# Nanobody mutations at a charged surface of a clostridial tyrosine phosphatase

The site on this low molecular weight protein-tyrosine-phosphatase from Clostridium mixes acidic, basic and nonpolar side chains across loops and neighboring helices. A binder must cover the nonpolar patches while replacing the hydrogen bonds that the polar groups make with water. All structures here are computed, and every binding outcome is judged from those models rather than measured.

Target sequence: MVRVLFVCLGNICRSPMAEFLLKHLAKERGCDDQLIIDSAATSREEIGNPVHSGTVKKLAELHISCAGKRAAHITQCNWESYDYLLGMETSNLNNMTRILREADTKKMRRLLDFTKRPRDIADPWFTGDFEVTYNDIMEGCLAFLDDLEAKGLIQYKRKVQK

Starting nanobody (VHH): QVQLVETGGGLVQAGGSLRLSCAASGNSISKYVMGWYRQAPGKQRELVAAIDSKGSTNYADSVQGRFTISRDNAKNAVYLQMNSLTPEDTAVYFCNAERRRRGYYGEFYDYWGQGTQVTVSS

Predicted starting complex, target first:
């Protein structure tokens, strides 16, 4: 069982998108029973709020529901139980280290560090561009799953669909 | 800069109540998201309650219905009313003030108090 926590500033745009995209991809590949996937915020500003409408719309285009998801703070999430704490950007990692005060940084990486071009994922709350953010998150999620499978941490039970 | 000082901790019997106060100085807290955290020995620090600048509140499941966060911007203070206390609530309680850095995405200021001990005896 691999436990993954996606982390961004507010837990309304990027990390919920990553959470539900990875859940969807894992189901398509028949490995969803091998993963526990959630998401959280480093800031308290959005706690309790629903997923941003821009993220809801992008997920709906793929027939993915995020109904019921509410922003949660990383200190409310039993973060020590997770194998991966995946930030969307470098500031997420810096904020996690500061907030958790005893953070073992071995678990903390950016989602796109799993790709051939490591980089930050822009926050569409500020840019307004959910399409660019979606493309980046999809790229990262695909690379992350392939990395887990290549390491033998999960096993695909179905053929990958593009 | 914001300096935060917690008071109101102490020893209380199970089933009892305490009211924690967080007095802020150095700057107004009116635009800050305020929070109470707690940390028991050997455990991670956890957010117990938060209140935003508009008065909207959120609570950890373990305290929902028993604890109430409130703010008084005129007195530059935040409070935590704790009712129906159990030994599991024993911890150091910390006040925190959080505010987004203007013009910087992904970054925020935060300030912590020194904490106040709450001990709930059975």

Residues are numbered sequentially along each chain, not by an antibody scheme. All mutations are in the binder. Each design is built on and compared with the baseline, the best sequence up to that point. The starting nanobody has no reliable placement on the target, so its contacts cannot be assigned.

## Design 1: N58Y

N58Y replaces a small CDR2 amide, with no known target partner, by a phenol ring. In the prediction, it appears to compromise binding. The placement stays uncertain, so contacts cannot explain the loss.

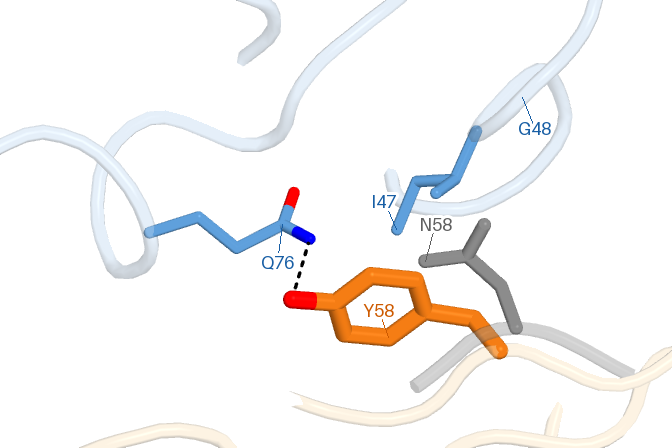
Binder mutation N58Y is shown with target Ile47, Gly48 and Gln76; in the close-ups, old side chains are gray, new ones orange and target residues blue. Here and below, any dashes link polar atoms that lie close in one sampled model; the discussion ignores those that don't recur across predictions.

## Design 2: N58I, N96E and R100Q

N58I makes the same CDR2 position nonpolar, while N96E and R100Q shift CDR3 toward negative charge. Evaluated together, they hurt predicted binding. No dependable pose emerges, and no single mutation can be blamed.

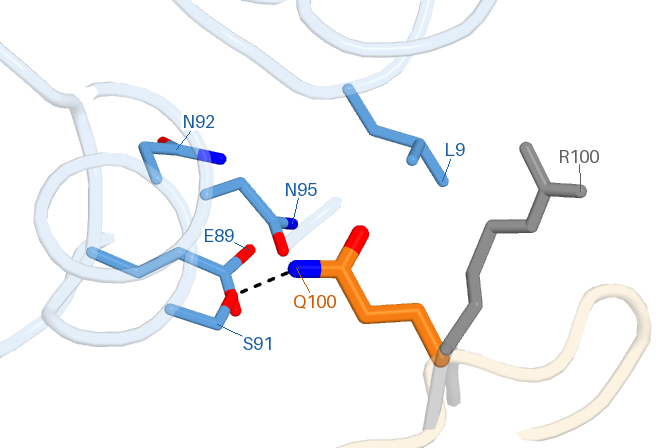
R100Q is shown with target Leu9, Glu89, Ser91, Asn92 and Asn95, the old binder superposed on the new pose.

## Design 3: A97L, Y105N and F108D

In CDR3, A97L adds bulk, while Y105N and F108D exchange aromatic rings for small polar groups. Given these mutations, the binder is expected to bind worse. Lost nonpolar surface might contribute, but the pose is too uncertain to tell.

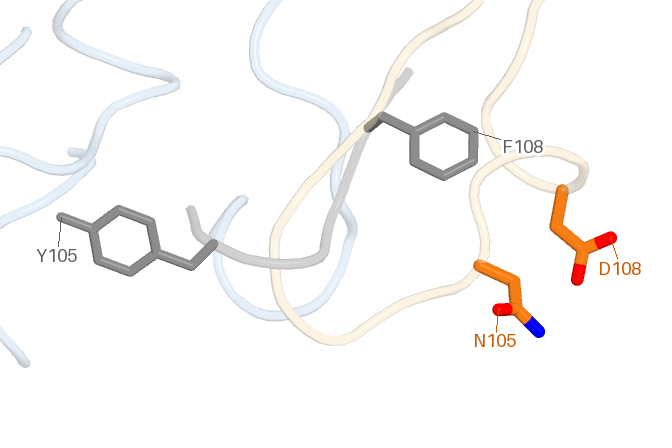
F108D and Y105N are shown with the old binder superposed on the new pose and no target residue close enough to draw.

## Design 4: V33I, E98F and F108Y

V33I lengthens a CDR1 side chain; in CDR3, E98F replaces an acid with a ring and F108Y adds a hydroxyl. Predicted affinity goes down. The binder remains poorly placed, leaving the cause unresolved.

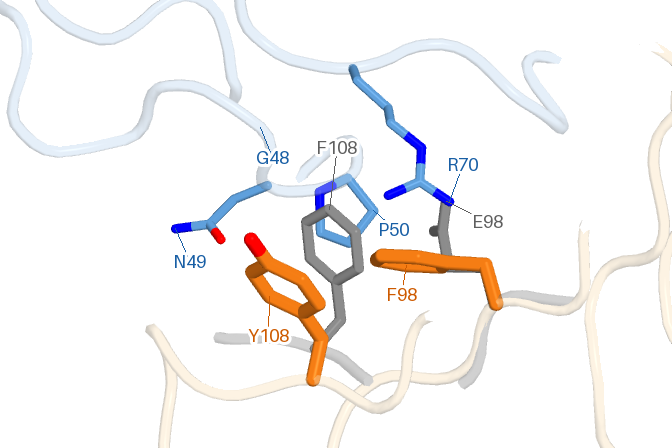
F108Y and E98F are shown with target Gly48, Asn49, Pro50 and Arg70, the old binder superposed on the new pose.

## Design 5: Y105D

Y105D substitutes a short acid for a CDR3 tyrosine. According to the model, it weakens binding. No trustworthy contacts indicate whether the missing ring or the added charge matters.

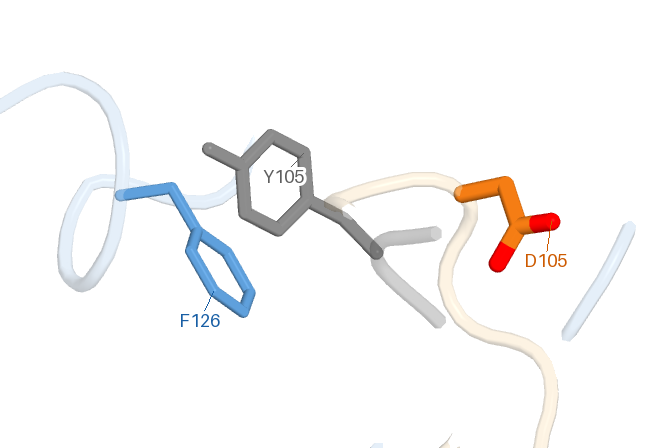
Y105D is shown with target Phe126.

## Design 6: N96E

N96E, now alone, turns a neutral amide at the base of CDR3 into a longer carboxylate. On evaluation, it lowers predicted binding, again without a settled pose. It is therefore unfavorable even without its companions from design 2.

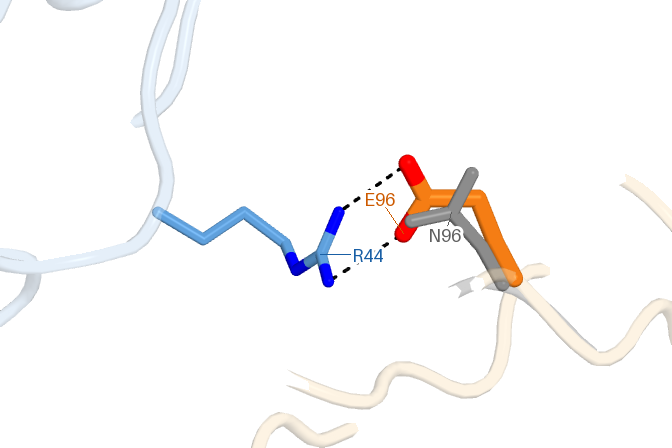
N96E is shown with target Arg44.

## Design 7: E98D

E98D keeps a CDR3 negative charge but shortens its reach by one methylene. With this mutation, the binder is predicted to bind less well. Length may matter in addition to charge, although the uncertain pose cannot confirm this.

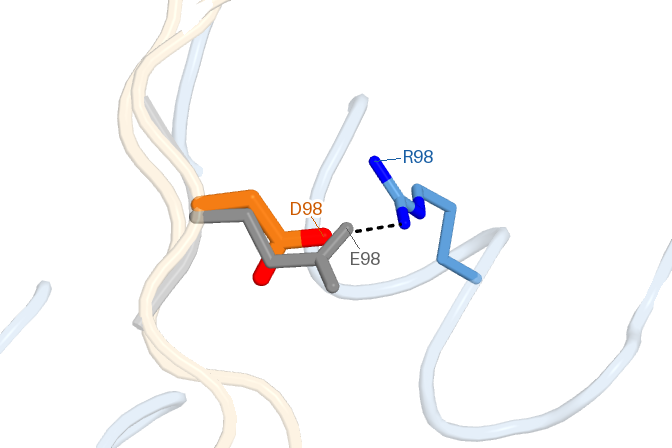
E98D is shown with target Arg98, the old binder superposed on the new pose.

## Design 8: G106A

G106A adds a methyl group to a CDR3 glycine, restricting the backbone. Computed affinity falls. No reliable interface is available to distinguish crowding from altered loop shape.

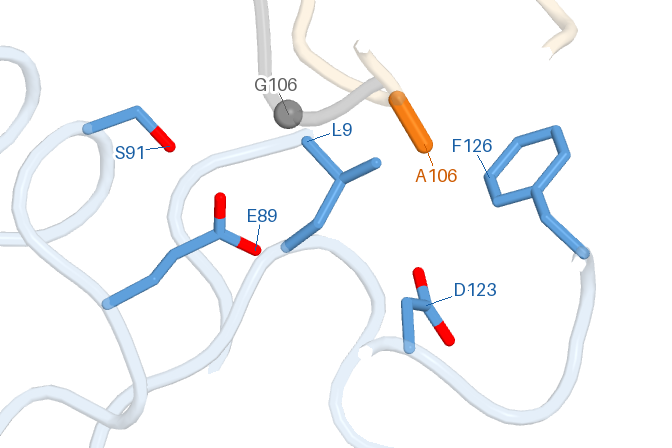
G106A is shown with target Leu9, Glu89, Ser91, Asp123 and Phe126.

## Design 9: N58V

N58V replaces the CDR2 amide with a branched hydrocarbon. The model suggests that it compromises binding. As with tyrosine here, the placement remains ambiguous and offers no explanation.

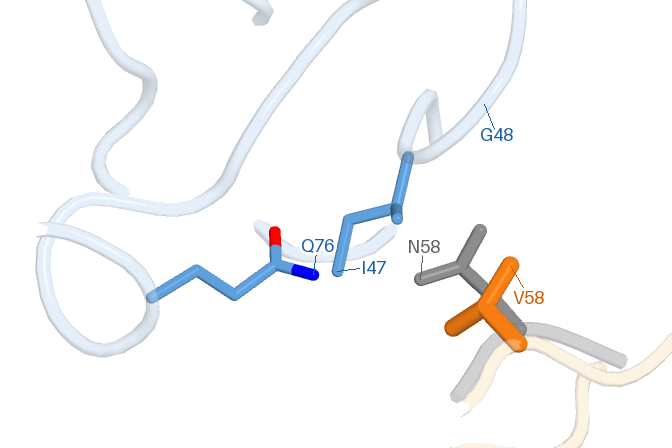
N58V is shown with target Ile47, Gly48 and Gln76.

## Design 10: N58D, G106D and F108L

N58D and G106D add acids to CDR2 and CDR3, and F108L trades a ring for an aliphatic side chain. Assessed as a set, they reduce predicted binding. Their effects cannot be separated, and the pose is still unresolved.

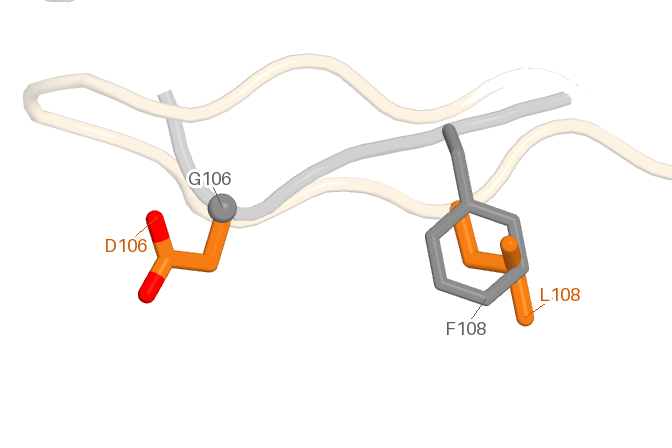
F108L and G106D are shown with the old binder superposed on the new pose and no target residue near enough to draw.

## Design 11: D110L

D110L replaces an acid late in CDR3 with a nonpolar group. A binder carrying it is expected to bind more weakly, for reasons its uncertain placement does not reveal. The starting sequence remains the baseline.

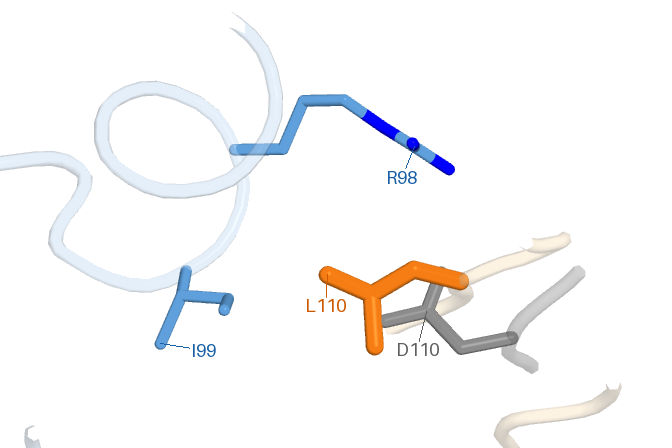
D110L is shown with target Arg98 and Ile99.

## Design 12: D52K

D52K reverses the charge of a CDR2 residue with no assignable contacts and lengthens its side chain. Predicted affinity rises, and the binder now adopts a defined pose.

Lys52 hydrogen-bonds to the backbone of target Glu45 and Ile47. Its ammonium group can donate to carbonyl oxygens, which an aspartate carboxylate cannot. Because this target loop carries both Glu45 and Glu46, relief of charge repulsion probably helps as well. D52K is carried forward.

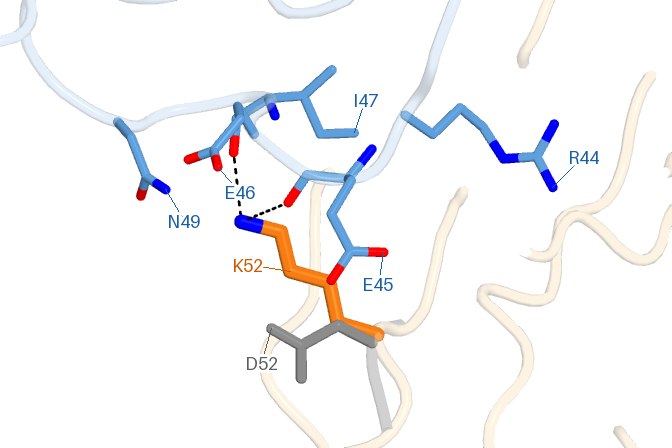
D52K is shown with target Arg44, Glu45, Glu46, Ile47 and Asn49.

## Design 13: N58M, Y59K and F108W

N58M replaces an asparagine that now rests against target Ile47 and hydrogen-bonds to Gln76. Y59K alters a CDR2 residue with no consistent target contact. F108W enlarges a ring that lies against target Leu9, Thr42, Ser43, Asn95, Arg98 and Ile99.

In the prediction, the combination severely compromises binding, and the defined pose is lost. Tryptophan may be too large for its surroundings, and methionine cannot reproduce the amide's hydrogen bonding, but no mutation is isolated. The baseline is unchanged.

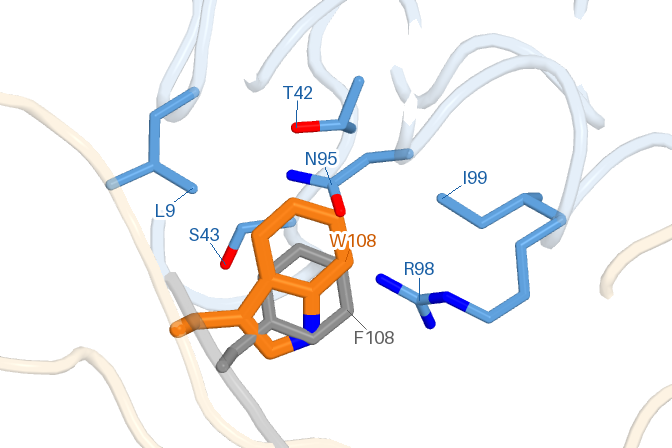
F108W is shown with target Leu9, Thr42, Ser43, Asn95, Arg98 and Ile99.

## Design 14: N58Y, Y105S and F108L

N58Y again replaces the residue beside target Ile47 and Gln76. Y105S removes a ring that contacts target Phe126, and F108L shrinks the side chain lying between the target's Thr42 loop and Asn95 helix. Evaluated together, they help predicted binding and enter the baseline.

Tyr58 retains a hydrogen bond to target Gln76 and packs against Ile47, Gly48 and Gln76. Ser105 has no persistent partner. Leu108 keeps contact with target Leu9, Thr42, Ser43 and Asn95, gives up packing on Arg98 and Ile99, and hydrogen-bonds through its backbone to Asn95 and Arg98.

Elsewhere, framework Tyr37 gains packing and a hydrogen bond with target His73, and the binder's Leu47 gains a backbone hydrogen bond with Thr75. Val33 loses its packing on target Glu45, and Lys52 its bond to the target Ile47 backbone.

The smaller leucine may let CDR3 settle closer, but the gain belongs to the set. N58Y alone was unfavorable in design 1, so its value likely depends on Lys52 or the accompanying mutations.

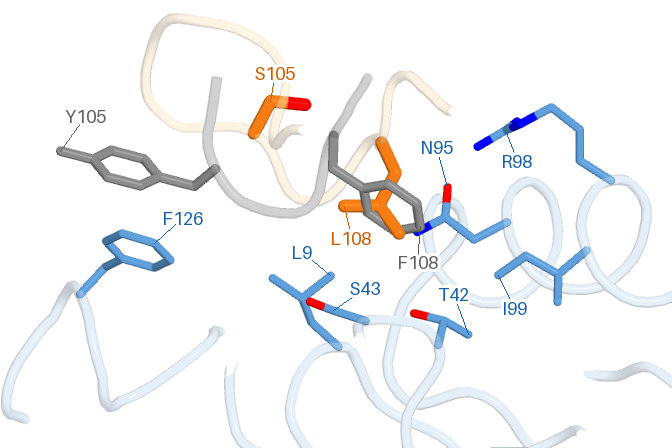
F108L and Y105S are shown with target Leu9, Thr42, Ser43, Asn95, Arg98, Ile99 and Phe126.

## Design 15: G35T

G35T adds a small branched side chain at a CDR1 glycine that only grazes target Arg44. Given this mutation, the binder is predicted to bind much better.

Thr35 packs against Arg44, probably filling space that glycine leaves empty. Binder Val33 regains packing on target Glu45 but loses a backbone hydrogen bond to Arg44. Tyr37 leaves target His73 to hydrogen-bond with Thr75, and binder Leu47 packs on target Ile47. The benefit may thus include a broader adjustment of the interface. G35T is retained.

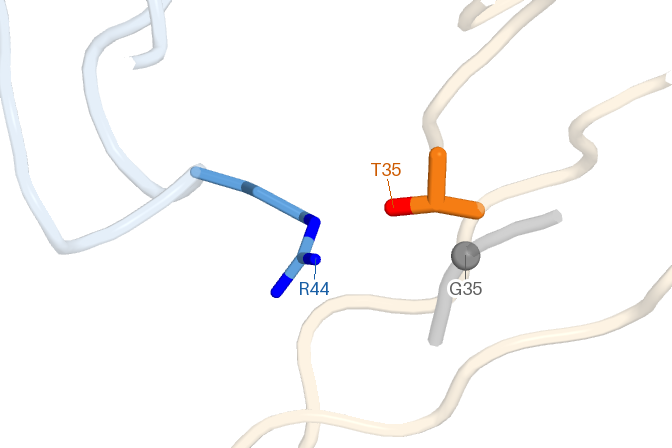
G35T is shown with target Arg44.

## Design 16: G106N

G106N places an amide on a glycine whose backbone hydrogen-bonds to target Asn95. Predicted affinity is essentially flat.

Asn106 preserves that bond, packs against target Leu9 and Glu89, and hydrogen-bonds to Glu89 and Asp123. The cost of dehydrating these groups or restricting the loop may offset the new interactions. The baseline keeps glycine.

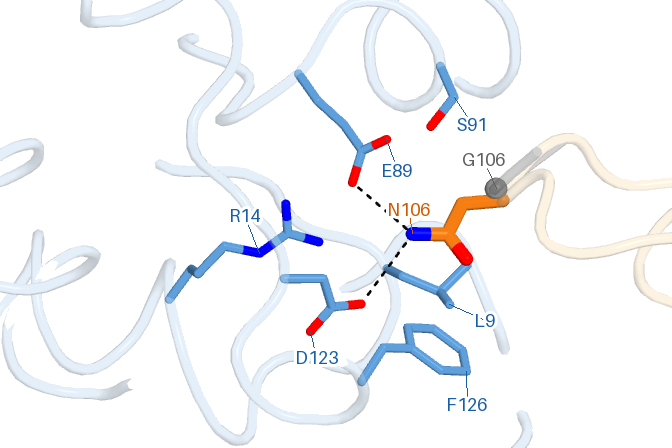
G106N is shown with target Leu9, Arg14, Glu89, Ser91, Asp123 and Phe126.

## The resulting nanobody

Design 15 is the best overall, combining G35T, D52K, N58Y, Y105S and F108L. Its predicted binding is far better than that of the start, and its interface is modelled with confidence.

Final sequence: QVQLVETGGGLVQAGGSLRLSCAASGNSISKYVMTWYRQAPGKQRELVAAIKSKGSTYYADSVQGRFTISRDNAKNAVYLQMNSLTPEDTAVYFCNAERRRRGYSGELYDYWGQGTQVTVSS

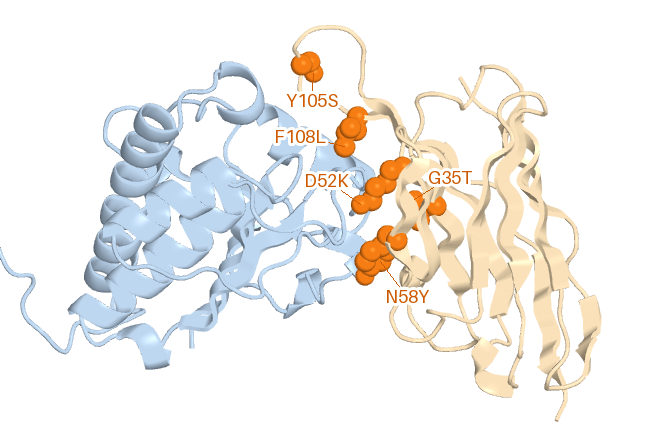
The whole final complex is shown with the target pale blue, the binder pale orange and side chains differing from the start as orange spheres.

## What the predictions favor at this site

Target Arg44 is the center of the modelled interface. The predictions favor surrounding it with compact packing groups (binder Val33 and Thr35), hydrogen-bonding partners (Tyr37 and Asn96) and salt-bridging acids (Glu98 and Asp110). Beside it, the target's acidic loop favors donors: binder Lys52 bonds to the Ile47 backbone, and Ser53 to Glu45.

Target Ile47 accepts nonpolar contact from binder Leu47 and Tyr58, whose hydroxyl also suits target Gln76. In CDR3, a medium-sized hydrophobe, Leu108, fits against target Leu9, Thr42, Ser43 and Asn95. Binder Glu107 pairs with target Arg98, while the backbones of Gly106 and Leu108 engage Asn95.

The predictions argue against aspartate at binder position 52 and an empty space at 35. They also discourage N96E, E98D, Y105D, G106A and D110L, although these were tested only before a pose was established. Tryptophan at 108 is suspect but was never isolated, and extra hydrogen bonds from position 106 bring no computed gain.